The target is an ABM domain-containing protein from a Solirubrobacterales bacterium.

Target sequence: MAVGLRIKFEGGTQEQYDALHSHMGVDQNPPQGLIFHSAGPIEGGWGVIDFWQSREAFDRFVQSRLQPALQELGDRTMQTPPDVREFPVHNITKP

Starting nanobody, numbered sequentially along its chain: QVQLVESGGGSVQAGGSLRLSCAASGYTSSISSMAWFRQAPGKGDERVAVINTLFGITNYADSVKGRFTISQDNAKNTVYLQMNSLKPEDTALYYCASKLMTSPDDTYKNWGQGTQVTVSS

This is the structural model for those sequences.
Amino acid sequence: MAVGLRIKFEGGTQEQYDALHSHMGVDQNPPQGLIFHSAGPIEGGWGVIDFWQSREAFDRFVQSRLQPALQELGDRTMQTPPDVREFPVHNITKP
Amino acid sequence: QVQLVESGGGSVQAGGSLRLSCAASGYTSSISSMAWFRQAPGKGDERVAVINTLFGITNYADSVKGRFTISQDNAKNTVYLQMNSLKPEDTALYYCASKLMTSPDDTYKNWGQGTQVTVSS
């Protein structure tokens, strides 16, 4: 049901990520079905670790908000195809 | 359990165009990326175009940039390679490959059989 996503943008930068994140207005209008979003620098690029209530919720966000934002921003955001890995969420512990 | 089938190859004169198709079947929801490779006689494989099928982000080899366009039709589980301004050096066996989101590593797991493209001068 719930899924975790590990996303790596090879060569991705904070500026590229900030442009994309800000354009989508995620902080002001969080996507339906998002459990937790995190992003930061990793070796060789930029990393995202997400948790979603379902794969379908992630797919809806990608189609309705992420893809249009990537098209509008063009060269101002991520330029290389990311590596995307999913895993089923067995457990979430919150403080 | 993903199967890939290419089509659209053939013979064309230099300067011409072709459109290749790669139709995916099976557990296609696990696909995260599709790529077109080519192999010319006596040469190694070259990855000419890649698309992340989730995000729509693409990348091209320098040898084809500006001439080839990779695109997708998610409703048909199909990826296309539009090849314009073809040159004799584009002559090769073209085949597609996919990466899976559920894979433990970052390698291409499924490969098509290929479709021949021949460009005559």
């Amino acid at each position: 049901m719930a899924v975790g996503l590990r996303i790596k943008f090879e060569g991705g930068t904070q500026e590229q990520y900030d442009a994309l994140h800000s354009h989508m207005g995620v902080d002001q209008n969080p996507p339906q079905g998002l459990i937790f979003h995190s992003a930061g620098p990793i070796e060789g690029g930029w990393g995202v670790i997400d948790f979603w209530q379902s794969r379908e919720a992630f797919d809806r966000f990608v189609q309705s908000r992420l893809q249009p934002a990537l098209q509008e921003l063009g060269d101002r955001t991520m330029q290389t195809p990311p590596d995307v890995r999913e895993f089923p969420v067995h457990n979430i512990t919150k403080p | 359990q993903v199967q890939l089938v290419e089509s659209g190859g053939g013979s064309v004169q230099a300067g011409g165009s072709l459109r290749l198709s790669c139709a995916a079947s099976g557990y296609t929801s696990s696909i995260s990326s599709m790529a077109w490779f080519r192999q010319a006689p006596g040469k190694g494989d070259e990855r000419v175009a890649v698309i992340n099928t989730l995000f729509g982000i693409t990348n091209y080899a320098d040898s084809v940039k500006g001439r080839f366009t990779i695109s997708q039709d998610n409703a048909k589980n199909t990826v296309y390679l539009q090849m314009n301004s073809l040159k004799p050096e584009d002559t090769a066996l073209y085949y597609c490959a996919s990466k899976l989101m559920t894979s433990p590593d970052d390698t291409y797991k499924n490969w098509g059989q290929g479709t021949q493209v021949t460009v005559s001068s």

Every structure and effect described here came from a computational model of the interface, not from measurement.

## Mutant 1: Ile57Gln

The Ile57Gln mutant showed greatly reduced predicted binding. In the starting design, Ile57 of CDR2 lay against the target's Leu70, Thr80, Pro81 and Pro82, a largely nonpolar patch. With glutamine there, the model could not place the binder reliably. A polar amide was probably a poor substitute for hydrocarbon on that surface, and the starting sequence remained the working design.

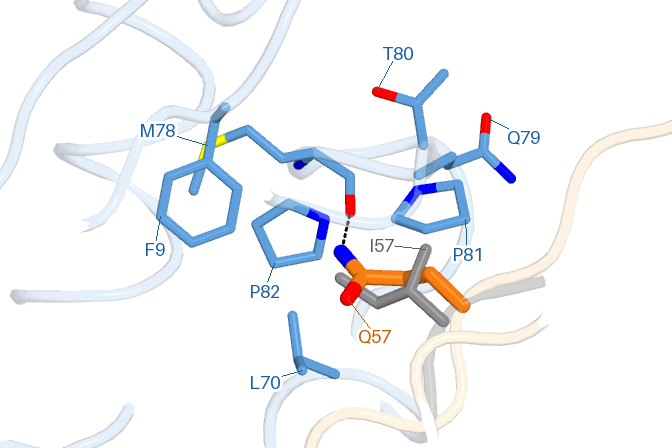
Ile57Gln, with the old side chain in gray, the new one in orange and target residues, including Leu70, Thr80, Pro81 and Pro82, in blue. The close-ups each come from a single predicted structure, whose polar contacts are dashed; the discussion ignores those that don't recur across predictions.

## Mutant 2: Ile57Gln and Asp105Glu

Per the model, Ile57Gln together with Asp105Glu probably lowered affinity sharply. Again no dependable complex emerged. Asp105, in CDR3, had only grazed the target's Arg85. Since Gln57 alone had been enough for such a loss, this said little about glutamate at 105. Neither change was kept.

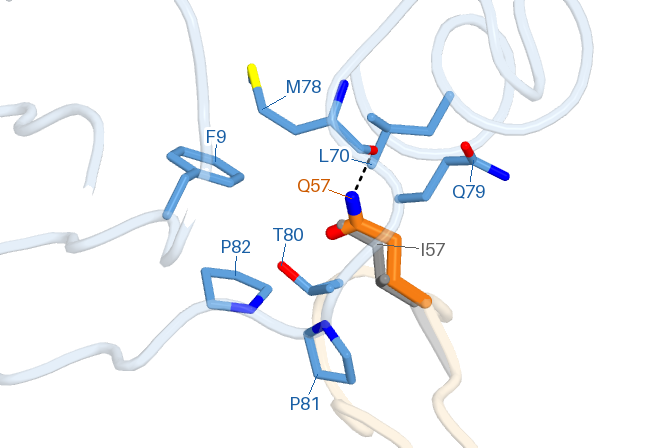
Ile57Gln near target residues Leu70, Thr80, Pro81 and Pro82.

## Mutant 3: Ser29Glu and Thr102Ser

With Ser29Glu and Thr102Ser in the binder, predicted binding stayed about where it was. Residue 29, in CDR1, hydrogen-bonded to the target's Arg55 through its backbone, so glutamate could do the same. In CDR3, the smaller Ser102 gave up most of threonine's contact with the target's Glu86, at no evident net cost. The pair was not carried forward.

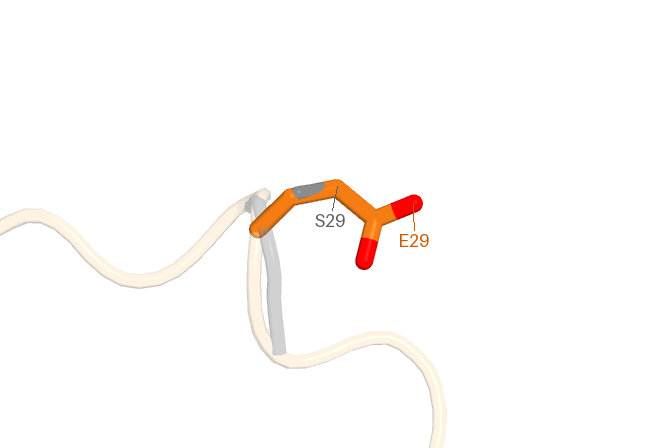
Ser29Glu, with no target residue near enough to be drawn.

## Mutant 4: Phe55Arg

Introduced into the working design, Phe55Arg severely impaired modelled binding. Phe55 of CDR2 had occupied a hydrophobic pocket formed by the target's Ile7, Phe9, Phe58, Val62, Leu66, Leu70, Pro82 and Val84. The arginine mutant had no trustworthy binding mode, presumably because burying a charge among those side chains was too costly. Phenylalanine stayed.

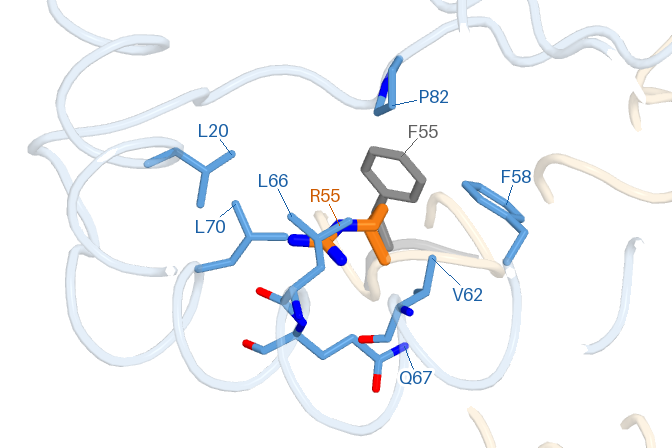
Phe55Arg laid onto the earlier design's pose, among target residues including Phe58, Val62, Leu66 and Leu70.

## Mutant 5: Ile57Leu

The Ile57Leu mutant's predicted affinity appeared higher than the working design's. Leucine retained the contacts with the target's Leu70, Thr80, Pro81 and Pro82 and added Gln79, although the binder's Val50 lost touch with Pro81. Leucine is about as hydrophobic as isoleucine but branches one carbon farther out, which may have fitted this loop better. This became the working design.

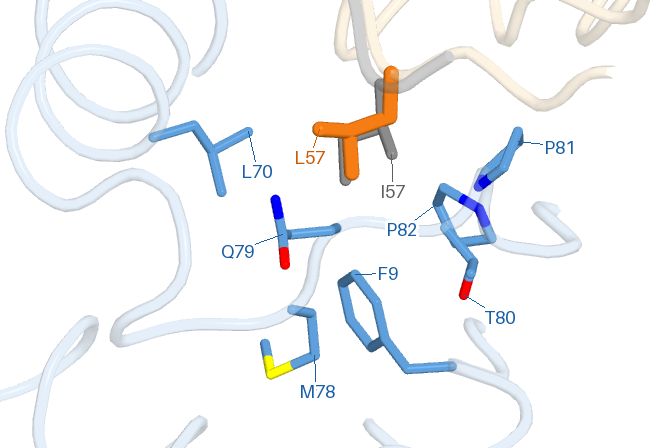
Ile57Leu beside the target's Leu70 and the loop from Met78 to Pro82.

## Mutant 6: Ser32Tyr and Ser103Asp

The mutant carrying Ser32Tyr and Ser103Asp showed improved binding in the prediction. Ser32 of CDR1 had hardly reached the target's Val84, whereas tyrosine rested against both Asp83 and Val84 and hydrogen-bonded to Asp83. Residue 103, in CDR3, only brushed the target's Arg85 before and after, though an acid there might offer some electrostatic attraction. The binder's Phe55 lost its Val84 contact. The new contacts were tyrosine's, but the credit could not be divided, and both changes were kept.

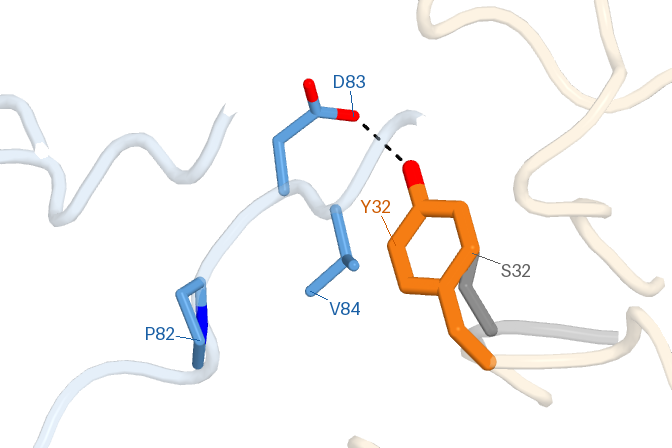
Ser32Tyr next to the target's Pro82, Asp83 and Val84.

## Mutant 7: Leu57Ile

According to the model, reverting with Leu57Ile probably cost a great deal of affinity. Both side chains touched the same target residues, Leu70, Gln79, Thr80 and Pro81, so the contacts did not explain the drop. Its direction agreed with the earlier preference for leucine, which was retained.

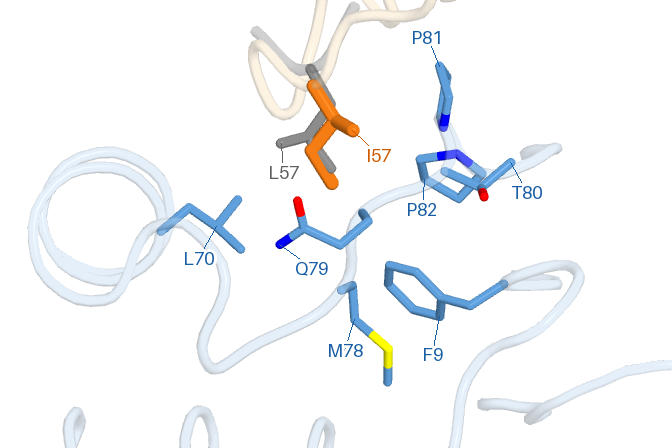
Leu57Ile near the target's Leu70, Gln79, Thr80 and Pro81.

## Mutant 8: Tyr32Asp

When Tyr32Asp was made in the binder, computed binding went up. Aspartate gave up tyrosine's interactions with the target's Asp83 and sat close to that like charge. However, it kept the Val84 contact, hydrogen-bonded to the Val84 backbone and formed a salt bridge with Arg85. Those bonds to the target strand plausibly outweighed the repulsion.

Other contacts shifted too. The binder's Leu54 gained the target's helical residues Phe58, Asp59 and Val62, while Phe55 lost Ile7, Met101 lost its packing against Glu86, and Pro104 lost a backbone hydrogen bond to Arg85. Asp32 joined the working design.

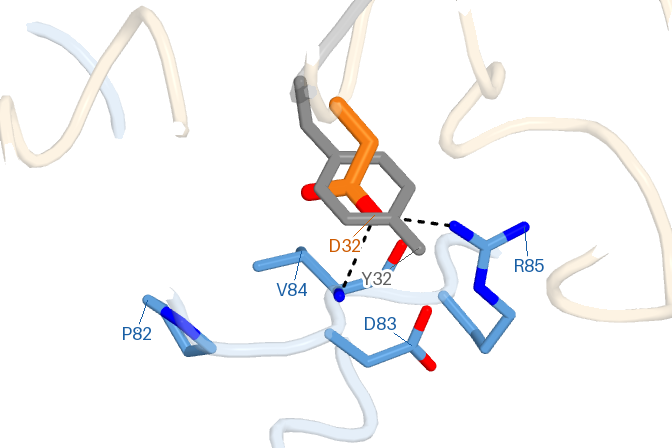
Tyr32Asp alongside target residues Pro82, Asp83, Val84 and Arg85.

## Mutant 9: Met101Glu and Asp106Tyr

Swapped into CDR3 of the working design, Met101Glu and Asp106Tyr greatly weakened predicted binding. Met101 had leaned on the target's Arg55 and Val84 and shared a backbone hydrogen bond with Glu86. Glutamate kept that bond and the Val84 contact and formed a salt bridge with Arg55, but brought its charge close to Glu86. Tyr106 replaced an acid near the target's Asp83 with a ring lying against Asp83 and Arg85.

Elsewhere, the binder's Asp32 and Phe55 gained contacts, but Ser29 lost its bond to the target's Arg55, and Leu54 lost Asp59 and Gln63. Repulsion at 101 or bulk at 106 could have been responsible. Both changes were dropped.

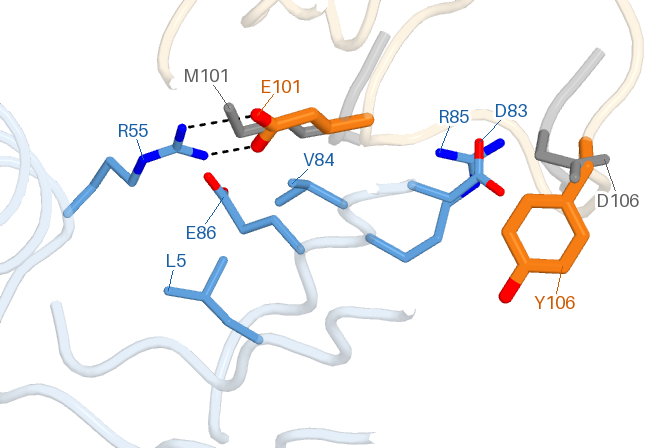
Met101Glu and Asp106Tyr with target residues including Arg55, Asp83, Arg85 and Glu86.

## Mutant 10: Phe55Leu

For Phe55Leu, predicted affinity seemed lower than that of the working design. Leucine still reached the target's Val62, Leu66, Leu70 and Pro82, but not the aromatic Phe9 and Phe58. The binder's neighboring Leu54 also lost the target's Asp59 and Gln63. Hydrophobicity alone was apparently not enough, and the pocket seemed better filled by a ring. Phe55 was retained.

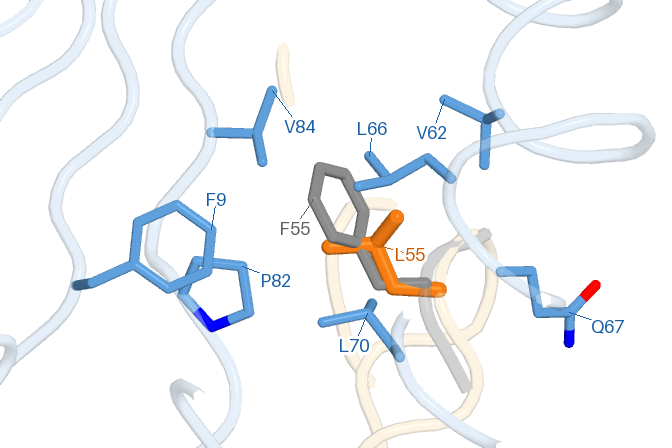
Phe55Leu among target residues including Phe9, Val62, Leu66, Leu70 and Pro82.

## Mutant 11: Gly56Asp

The Gly56Asp mutant showed essentially unchanged binding in the model. This CDR2 position only skimmed the target's Gln67 with either residue. Although flanked by two important hydrophobic side chains, it seemed peripheral enough to tolerate a charge. The working design kept glycine.

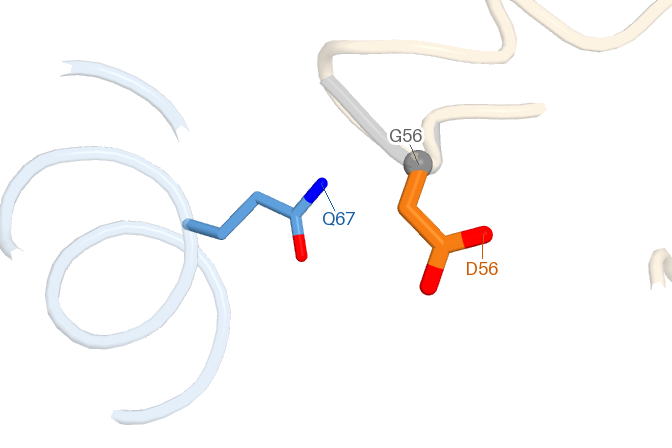
Gly56Asp near the target's Gln67.

## Mutant 12: Asn52Ser

Per the model, Asn52Ser probably raised affinity. Asn52 of CDR2 had contacted the target's Pro81 and Pro82 and hydrogen-bonded to the Pro82 backbone, while serine touched only Pro81. The contacts therefore did not account for the gain, though a smaller side chain may have eased crowding against the prolines. Ser52 was carried forward.

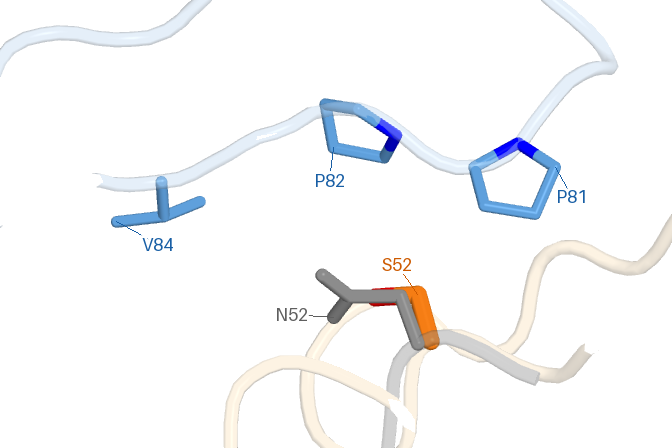
Asn52Ser facing the target's Pro81, Pro82 and Val84.

## Mutant 13: Asp32Glu and Leu54Ile

With Asp32Glu and Leu54Ile made together, predicted binding went down. Glu32 preserved aspartate's bonds to the target's Val84 and Arg85 but now pressed against the like-charged Asp83. In CDR2, Leu54 had covered the target's Phe58, Asp59, Val62 and Gln63. Isoleucine kept only Val62 and added a backbone hydrogen bond to Gln67.

The binder's Met101 regained the target's Glu86, but Phe55 lost Phe58, Leu57 lost Leu70, and Lys99 lost a salt bridge with Asp83. Either the longer acid or the thinner helix contact might have been the cause, and neither change was kept.

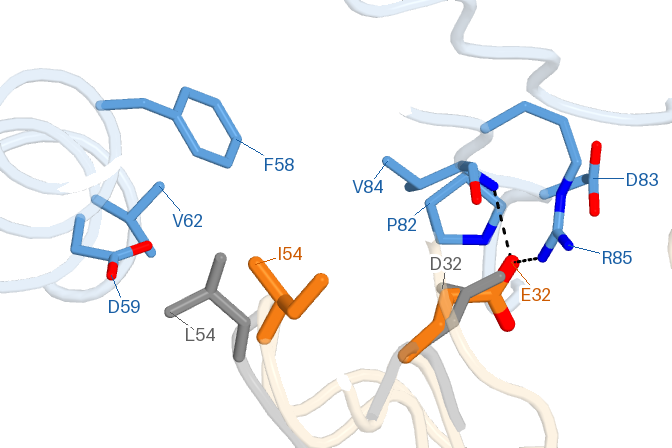
Asp32Glu and Leu54Ile with target residues including Phe58, Asp59, Val62, Asp83 and Arg85.

## Mutant 14: Leu57Val

Placed in the working design, Leu57Val impaired computed binding. The shorter valine held on to the target's Thr80 and Pro81 but no longer reached Leu70 or Gln79. Taken with the isoleucine and glutamine results, this suggested that the site favored a nonpolar side chain with leucine's length and branching. Leu57 stayed.

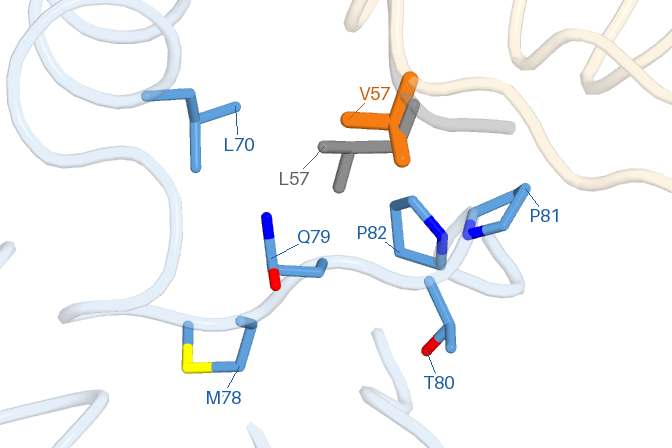
Leu57Val near the target's Leu70, Gln79, Thr80 and Pro81.

## Mutant 15: Thr58Val and Asp106Glu

With Thr58Val and Asp106Glu, predicted affinity appeared about the same as the working design's. The binder's residue 58 made only glancing contact with the target's Gln79, Thr80 and Pro81 either way. Glu106 reached the target's Lys8 to form a salt bridge, but it also came up against Asp83, so attraction and repulsion may have cancelled. The pair was not adopted.

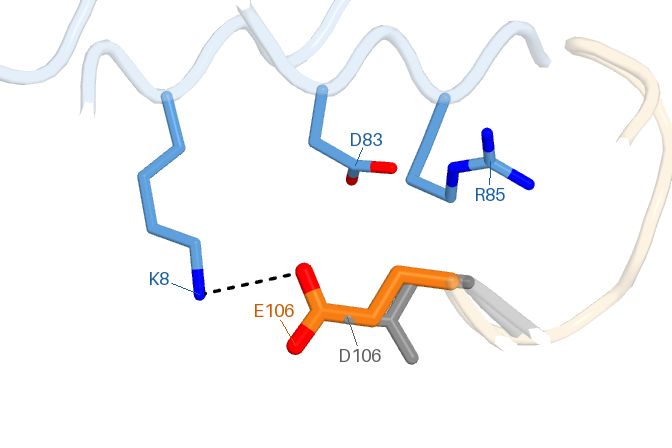
Asp106Glu with the target's Lys8, Asp83 and Arg85.

## Mutant 16: Phe55Tyr

The Phe55Tyr mutant showed little change in predicted binding. Tyrosine kept the ring's contacts with the target's Phe9, Phe58, Leu66, Leu70 and Pro82, and touched Val62, which phenylalanine no longer did in this background. The pocket apparently accepted a hydroxyl without rewarding it, and Phe55 remained.

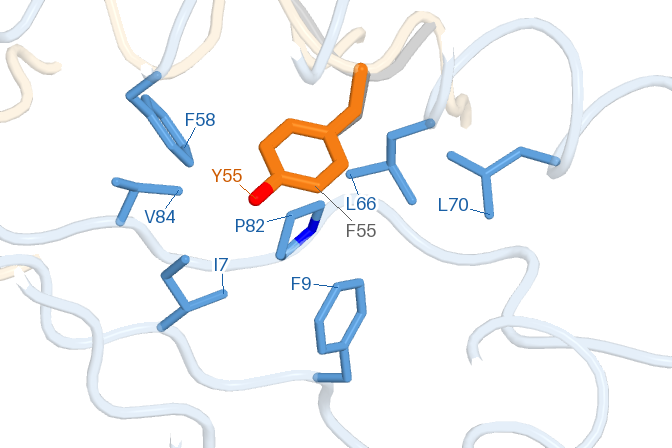
Phe55Tyr surrounded by target residues including Phe9, Phe58, Leu66, Leu70 and Pro82.

## What the predictions favor

The best design overall was mutant 12, carrying Ser32Asp, Asn52Ser, Ile57Leu and Ser103Asp. Its interface was modelled with confidence, and its predicted binding was far better than that of the starting nanobody.

Final sequence: QVQLVESGGGSVQAGGSLRLSCAASGYTSSIDSMAWFRQAPGKGDERVAVISTLFGLTNYADSVKGRFTISQDNAKNTVYLQMNSLKPEDTALYYCASKLMTDPDDTYKNWGQGTQVTVSS

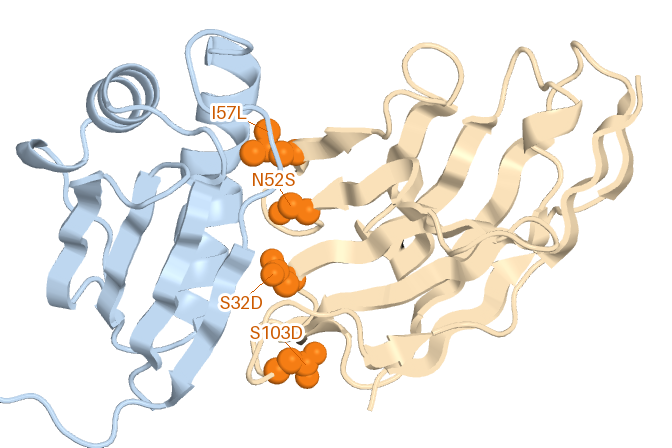
The final complex, with the target in pale blue, the binder in pale orange and the side chains that differ from the start as orange spheres.

The predictions favored a hydrophobic CDR2. Binder position 55 needed an aromatic ring, phenylalanine or tyrosine, in the pocket lined by the target's Phe9, Phe58, Leu66, Leu70 and Pro82. Position 57 did best with leucine spanning the target's Leu70 and Gln79 to Pro81, and position 52 preferred serine to asparagine beside Pro81. Leu54 covered the adjacent target helix, though it was never changed alone.

Along the target strand from Asp83 to Glu86, the favored design relied largely on polar interactions. Its Asp32 bonded to the Val84 backbone and paired with Arg85, and its Lys99 paired with Asp83. The backbones of its Leu100, Asp103 and Asp105 hydrogen-bonded to Arg85, and that of Met101 to Glu86. Binder positions 29, 56, 58 and 102 looked tolerant of the changes tried.

The predictions argued against arginine or leucine at binder position 55, and against glutamine, isoleucine or valine at 57. They also disfavored Glu101 with Tyr106 and Glu32 with Ile54, though only as pairs. A new salt bridge was no guarantee of a predicted gain on this strand, where the target's basic and acidic residues lay close together.